# A minibinder against the Holliday junction resolvase RuvC

The surface this binder covers on RuvC, an enzyme that cuts four-way DNA junctions, takes in a helix bearing charged and hydrophobic side chains, a neighbouring strand, an acidic loop and a pair of prolines. All structures and binding changes here are computed, with none measured.

Target sequence: MFLGFDISTSIIGVSCVDKEGDLLLSHHCDLRKEKDLFEKAEIFRGFLEERRYLQAIVREIWIEEPFMFFSSGGSSAKTMAKLQRFNGMASLVIKEVFGTQPEYVGANEARRTLGIKIPRGTKVKEEILKFVLDKVPPFDVEYTKHGNPRPGYNDRADSVVIALAGRNLWKQKNLES

Starting binder: QRKLTEKELFKLAKLLVRVIARRELRKGGKANKEDKKKIERIFDEKIKKAFKNPEALEEFLRKFLEKV

In silico complex, binder last:
């Protein structure tokens, strides 16, 4: 089984896929009500401890590599430093709970391993969600009675892509050895 | 890796049964969200009844994981 994590200071997505690419679970951890990074890390620890049983079946753990550069719509240097710091903190929590050191994959590499193409002029998050809804049952989006998607669906979808990318990189490594 | 508690082994068993149930529904080609949830609840209740003993649950999981 392969875990994929989409780590941020707001909402963390986590998904698990098997060697065949079938989705086992997809969840999110909501960190938005807490401001302190150490308290966010403890909330995340509790979330993972409830899922510690996954250690019995997890082969590899994969984390999306945070952005390493400033974009034109961009985060400040302080915001990027905070995200990188928290990614390191969350990565340590993952290793402590599951006993497996996580690996990292960039968003572009993850999409490339899955053949996900982002048409010019489209939003990356919308194309990722379309891919996951189409190709990865039983992934689905919960809606309110007013037709609005419940929070965390994009974070969960991103984590599915990371889990599948980890699986594909594992398959490639085993074919080449 | 630390040994799983009885509660954690039970959570693992429930996950695996849910995955099996979803795969069987997908093969049948008739699965909406409500049907999937209903079947998962039925499997959850059967698992609770069948595996009251942690040793029996651990043995079931071991045999299942050897096949996967």
């Amino acid at each position: 089984m392969f875990l994929g994590f989409d780590i941020s200071t707001s909402i963390i997505g986590v998904s698990c896929v098997d060697k065949e690419g079938d989705l086992l679970l997809s969840h999110h951890c909501d960190l938005r009500k807490e401001k302190d990074l150490f308290e966010k890390a403890e909330i995340f620890r509790g979330f993972l401890e409830e899922r510690r049983y996954l250690q019995a079946i997890v082969r590899e753990i994969w984390i999306e590599e945070p952005f390493m550069f400033f974009s034109s719509g961009g985060s400040s240097a302080k915001t990027m430093a905070k995200l990188q710091r928290f990614n390191g903190m969350a990565s340590l929590v993952i290793k402590e709970v599951f006993g497996t050191q996580p690996e990292y994959v960039g968003a572009n590499e993850a999409r490339r391993t899955l053949g996900i193409k982002i048409p010019r002029g489209t939003k990356v998050k919308e194309e990722i969600l379309k891919f996951v809804l189409d190709k990865v049952p039983p992934f689905d989006v919960e809606y309110t009675k007013h037709g609005n998607p419940r929070p965390g669906y994009n974070d969960r979808a991103d984590s599915v892509v990371i889990a599948l990318a980890g699986r594909n990189l594992w398959k490639q490594k085993n074919l080449e050895s | 890796q630390r040994k799983l508690t009885e509660k954690e082994l039970f959570k693992l068993a429930k996950l695996l049964v849910r995955v099996i149930a979803r795969r069987e529904l997908r093969k049948g080609g008739k699965a909406n969200k409500e049907d999937k949830k209903k079947i998962e609840r039925i499997f959850d209740e059967k698992i609770k009844k069948a595996f009251k003993n942690p040793e029996a649950l651990e043995e079931f999981l071991r045999k299942f994981l050897e096949k996967v």

The 68-residue binder lays its first helix across the target, with its N-terminal loop beside target E49, R52 and Q55. Each design alters the incumbent, the best binder so far.

1. Binder L12 packs against target Y53 and I57, while K33 has no steady contact. What does L12Y/K33L do? Predicted binding is weaker, and the incumbent stays. The model cannot place the binder reliably. Tyrosine may be too bulky for leucine's place, though K33L could also contribute.

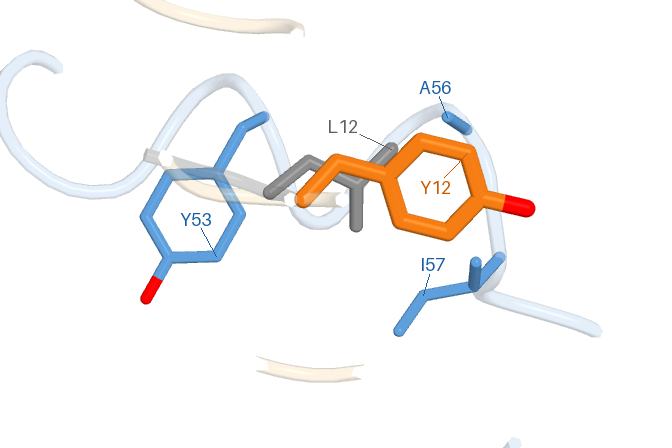
L12Y beside target Y53, A56 and I57, with the old side chain gray, the new one orange and target residues blue. The close-ups each come from a single predicted structure, whose polar contacts are dashed; only those that persist from model to model count as bonds in the text.

2. Binder K3 grazes target R52, and E8 rests on target Y53. How does K3Y/E8Y fare? It is expected to reduce affinity and is dropped. No dependable pose emerges, so crowding of the target helix by the new rings is only a guess.

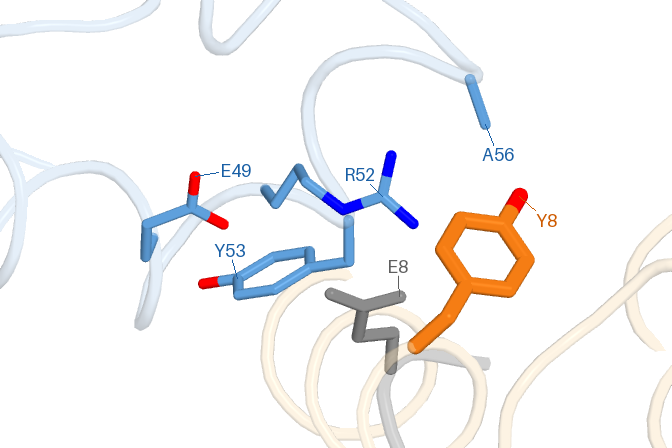
E8Y, laid onto the earlier pose, near target E49, R52, Y53 and A56.

3. Binder R23 forms salt bridges with target D18 and D22, K3 and V68 brush target R52 and K19 respectively, and F64 has no steady contact. What comes of K3E/R23K/F64M/V68F? Predicted binding is stronger, making this the incumbent. E3 makes a backbone hydrogen bond with target R52, K23 keeps the salt bridges and packs against D22, and F68 reaches target M1. M64 stays off the interface. Both ends of the binder seem better seated, but no substitution can be credited alone.

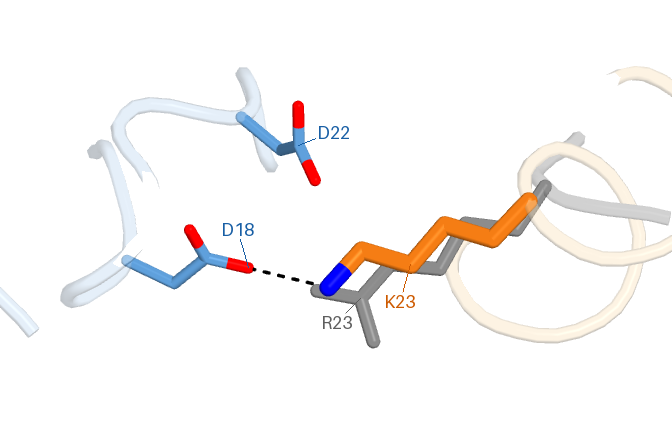
R23K with target D18 and D22.

4. Binder L4 lies against target R52, Y53 and Q55, E8 now pairs with R52, R22 rests on P138, and R26 pairs with D22. Does L4M/E8Q/R22F/R26Q help? Predicted binding is weaker. M4 keeps only Y53, Q8 hydrogen-bonds to the target E49 backbone and touches R52 and Y53, F22 covers both prolines, and Q26 skims P137. The lost salt bridges and reduced packing at position 4 may outweigh the gains.

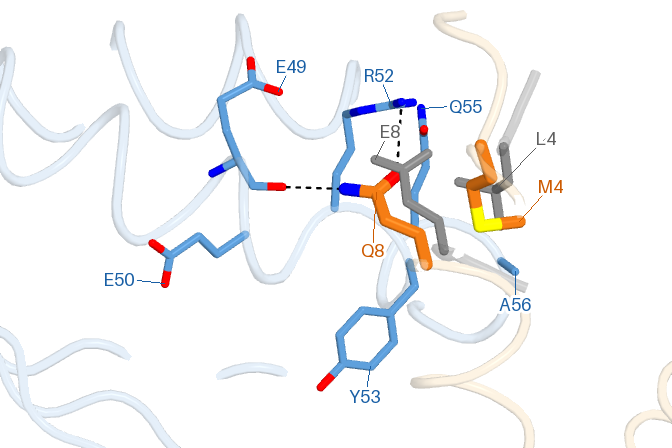
E8Q and L4M near target E49, R52, Y53 and Q55.

5. With binder R22 still on target P138 and R26 paired with target D22, what about R22Y/R26N? Predicted binding is about the same, so the incumbent remains. Y22 keeps the proline contact and N26 lets go. Meanwhile binder K23 picks up target E20 and binder K36 meets P138, perhaps compensating for the lost salt bridge.

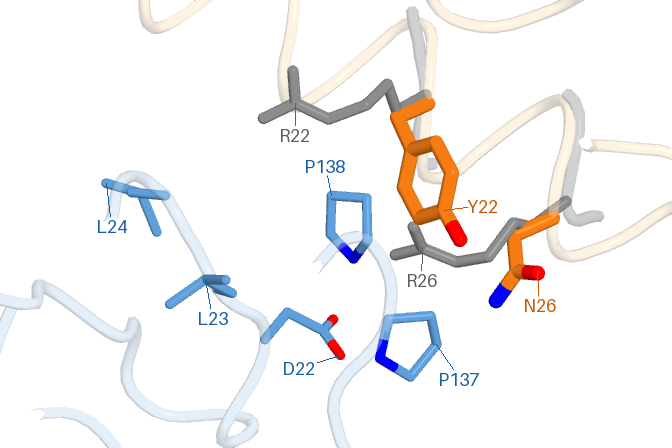
R22Y and R26N near target D22, P137 and P138.

6. Binder E8 pairs with target R52, L15 packs against L25 and Y53, V19 against L24, and K23 pairs with D18 and D22. How does E8D/L15V/V19I/K23E compare? It is expected to reduce affinity. V15 and I19 still find hydrophobic partners, but the shorter D8 hardly reaches the target, and E23 sits near the like charge of target D18. Reversing charge beside an acidic loop is a likely cost.

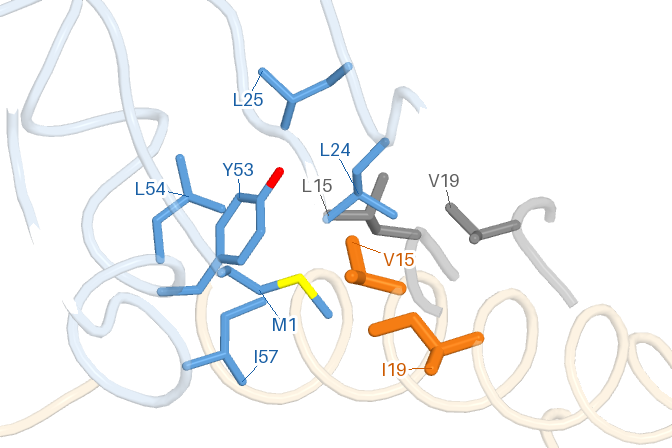
L15V and V19I near target M1, L24, L25 and Y53.

7. Binder K11 hydrogen-bonds to the target E50 backbone and, like L15, lies against target Y53. What follows from K11Y/L15Y? Predicted binding is far weaker, with no trustworthy placement. Rings on successive helical turns may not fit around Y53, and tyrosine lacks lysine's flexible reach.

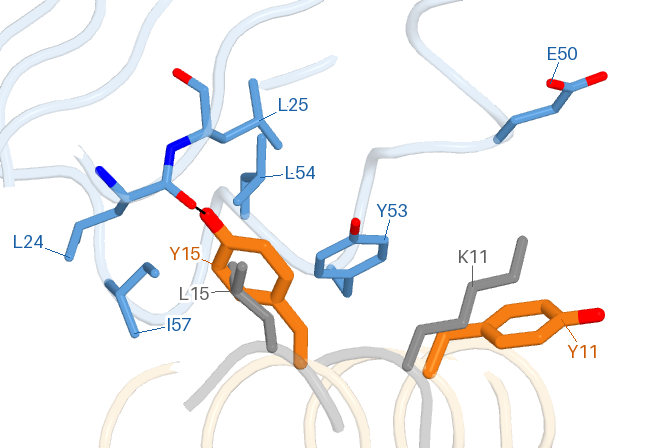
L15Y and K11Y near target L24, L25, E50 and Y53.

8. Binder Q1 touches target Q55 and hydrogen-bonds to the V97 backbone, while L4 packs against R52, Y53 and Q55. What is the effect of Q1S/L4P? Predicted binding is weaker. S1 makes only glancing contact, P4 has none that lasts, and binder R2 and E3 lose their backbone hydrogen bonds to the target. Proline's constrained backbone may reshape the loop.

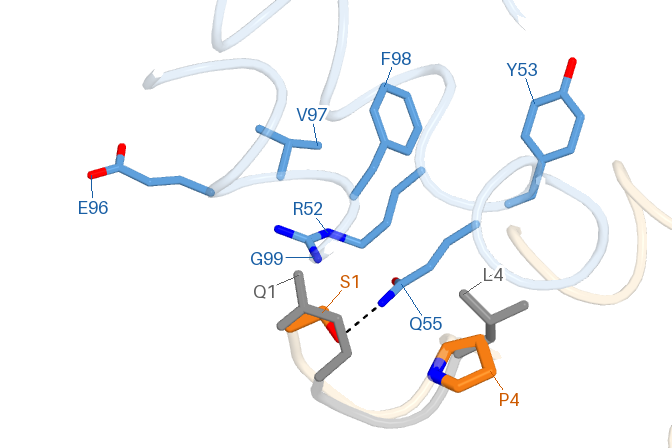
Q1S and L4P near target R52, Y53, Q55 and V97.

9. Binder L4, L12 and L15 all touch target Y53, and L12 and L65 touch target I57. Where does L4P/L12M/L15Y/L65F lead? It is expected to reduce affinity sharply, and the pose becomes uncertain. Replacing these leucines together probably disrupts the hydrophobic fit, although L4P and L15Y each appeared in weaker designs already.

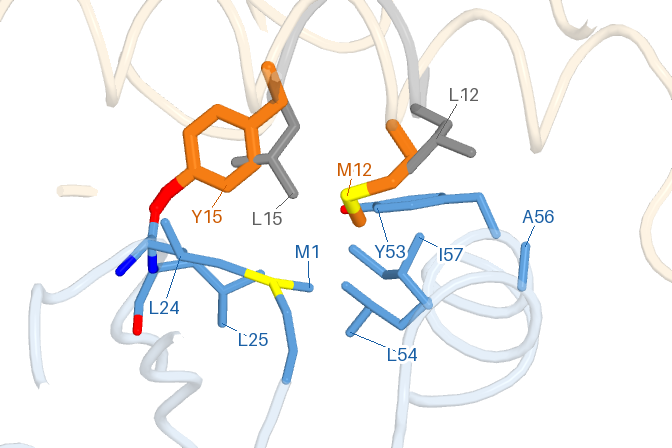
L15Y and L12M near target L25, Y53 and I57.

10. Binder K23 pairs with target D18 and D22, and F68 rests on target M1. Does K23Q/F68Y change matters? Predicted binding is weaker. Y68 keeps M1, but neutral Q23 scarcely meets the aspartates. The missing charge is the clearest explanation, though the added hydroxyl may matter too.

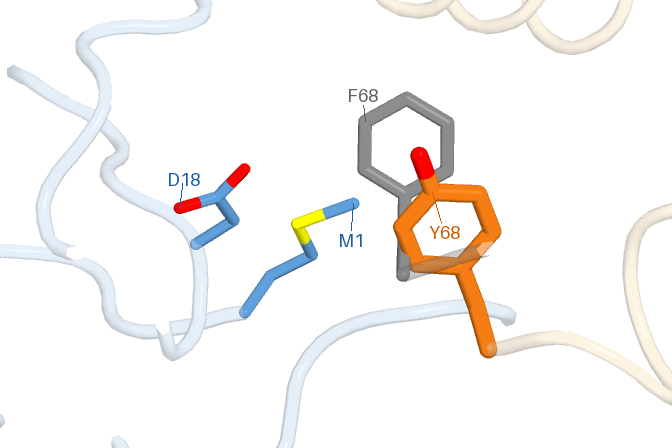
F68Y with target M1 and D18.

11. Neither binder K27 nor L61 touches the target steadily. What does K27R/L61F bring? It is expected to enhance affinity and becomes the incumbent. Both positions remain out of contact, while binder R22 gains a hydrogen bond to the target L23 backbone and L65 leaves target I57. A small shift in the binder's own packing could be responsible.

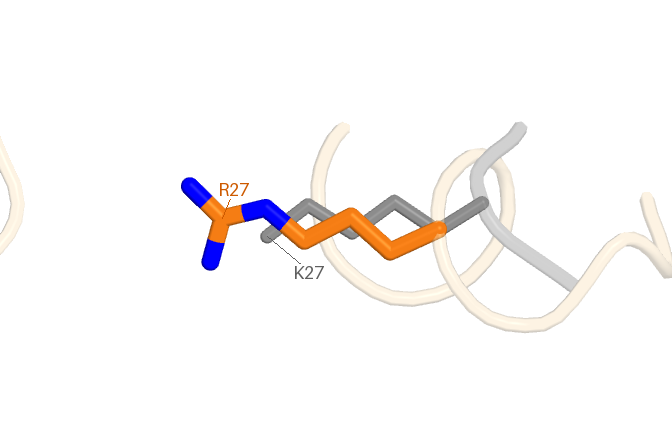
K27R, with no target residue close enough to draw.

12. Binder R26 pairs with target D22, and F68 now packs against target M1 and D18. How does R26M/F68Y turn out? Predicted binding is weaker. M26 trades the salt bridge for target P137, and Y68 keeps its partners. Design 5 tolerated losing that bridge, so F68Y, shared with design 10, is also a suspect.

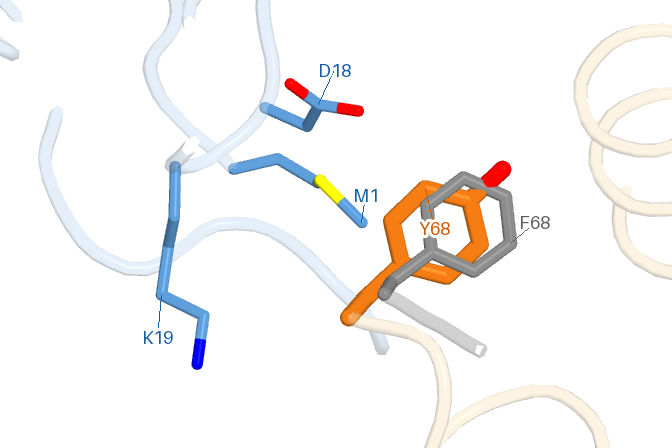
F68Y near target M1, D18 and K19.

13. Binder A31, in a loop, and F43, in the second helix, lack steady target contacts. What happens with A31D/F43Y? Predicted binding is stronger, and both substitutions are kept. Neither new residue engages the target, so the contacts leave this gain unexplained.

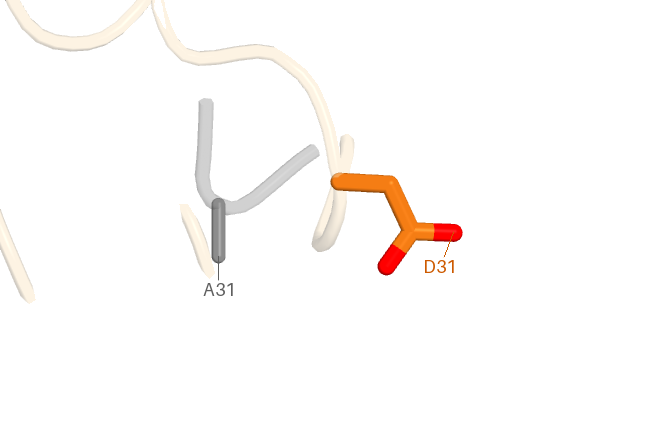
A31D, with no target residue in range.

14. Binder R2 pairs with target E49, packs against R52 and makes backbone hydrogen bonds with R52 and Q55; L9, F10 and K48 have no steady contact. What results from R2Y/L9Y/F10I/K48N? Predicted binding is much weaker. Y2 retains only the packing, and binder K11 loses its bond to target E50. The loop has probably lost an anchor, though the other substitutions could disturb the fold.

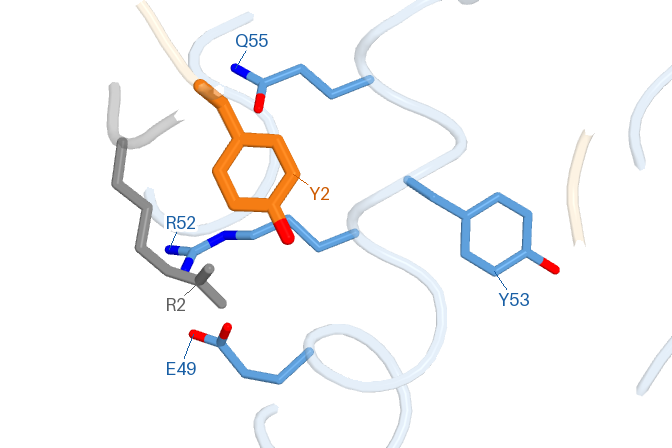
R2Y near target E49, R52, Y53 and Q55.

15. Binder A21 and E45, in the first and second helices, make no lasting target contact. What does A21I/E45R do? It is expected to enhance affinity and takes over as incumbent. Both stay off the interface. Firmer helix packing or a more positive net charge might help, but the contacts offer no explanation.

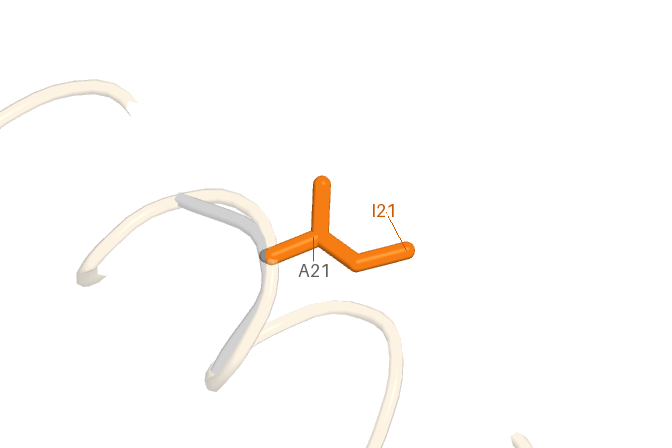
A21I, with no target residue nearby.

16. Binder R22 hydrogen-bonds to the target L23 backbone and rests on P138, while K23 pairs with target D18, E20 and D22. How does R22S/K23W fare? Predicted binding is far weaker. S22 loses contact, and W23 packs against and hydrogen-bonds to D18, which binder F68 no longer touches. A neutral ring seems a poor replacement for a positive charge among these carboxylates.

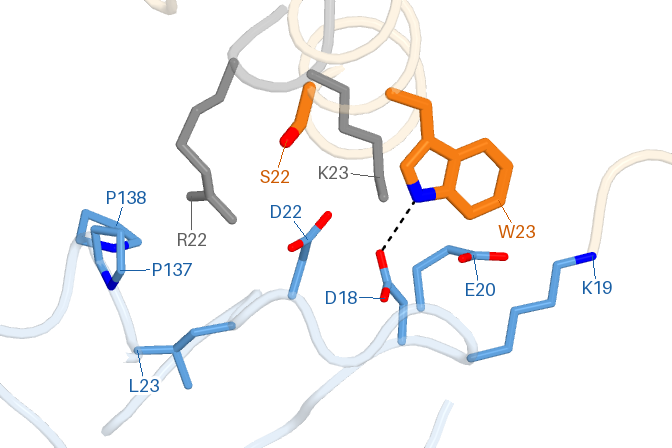
K23W and R22S near target D18, E20, D22, L23 and P138.

17. Binder L4 packs against target R52, Y53 and Q55, and E8 against R52. What about L4S/E8G? It is expected to reduce affinity. S4 disengages, G8 just brushes Y53, and binder R2 loses its packing on R52 and its bond to Q55. Smaller residues apparently leave the loop unsupported.

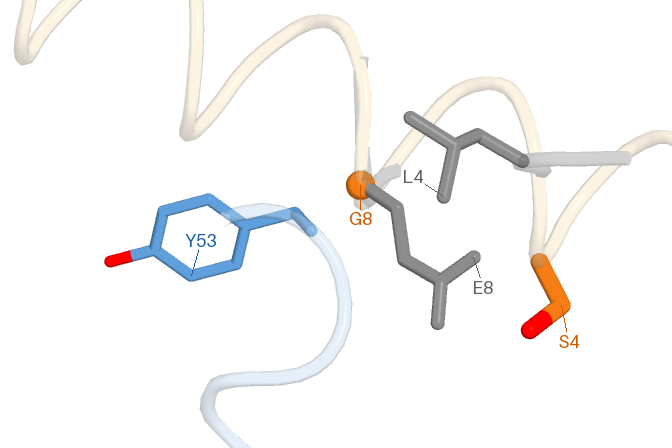
L4S and E8G near target Y53, with the old binder laid onto the new pose.

18. Binder K11 bonds to the target E50 backbone and lies on Y53, while L16 grazes target M1 and I57. What comes of K11E/L16S? Predicted binding is much weaker, and the model settles on no reliable pose. Glutamate cannot donate lysine's hydrogen bond and may repel target E50, while serine could weaken the binder's hydrophobic core.

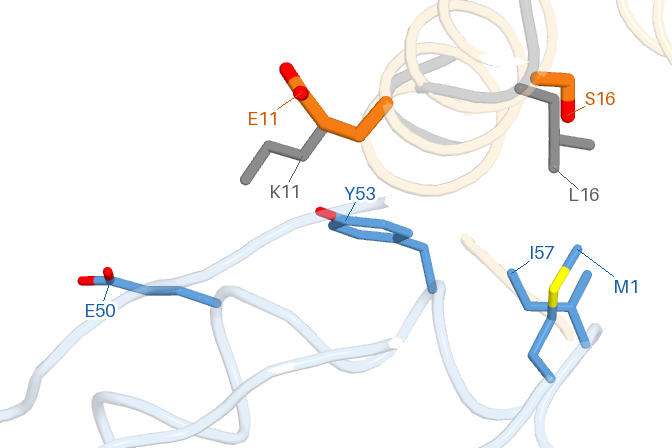
K11E and L16S near target M1, E50, Y53 and I57.

The best binder is design 15, carrying K3E/A21I/R23K/K27R/A31D/F43Y/E45R/L61F/F64M/V68F. Its interface is modelled with confidence, and its predicted binding is far stronger than at the start.

Final binder: QRELTEKELFKLAKLLVRVIIRKELRRGGKDNKEDKKKIERIYDRKIKKAFKNPEALEEFFRKMLEKF

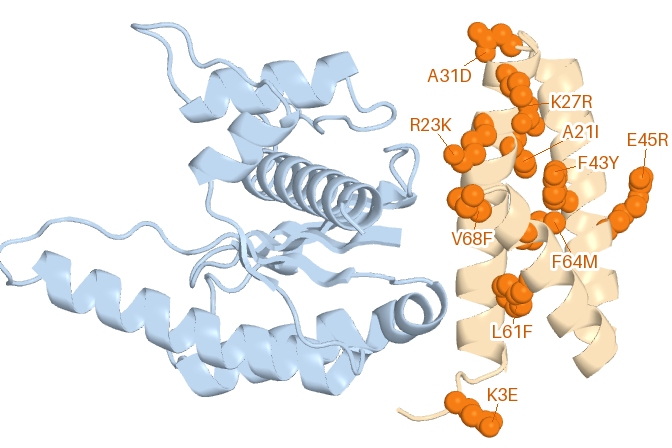
The final complex, with the target pale blue, the binder pale orange and side chains that differ from the start as orange spheres.

The predictions favor an aliphatic stripe, binder L4, L12, L15 and V19, over target Y53, I57, L24 and L25, with F68 on target M1. Positive side chains flank it: binder R2 at target E49, K11 at the E50 backbone, and K23 among D18, E20 and D22. Binder E8 rests on target R52 and R22 on P138, while R26 adds a salt bridge that appears less essential.

They disfavor tyrosine at binder positions 2, 8, 11, 12, 15 and 68, proline or serine at 4, glutamate at 11, and loss of positive charge at 23. Since substitutions always came in groups, these preferences are inferences. Several predicted gains came from positions off the interface, so the supporting scaffold deserves attention too.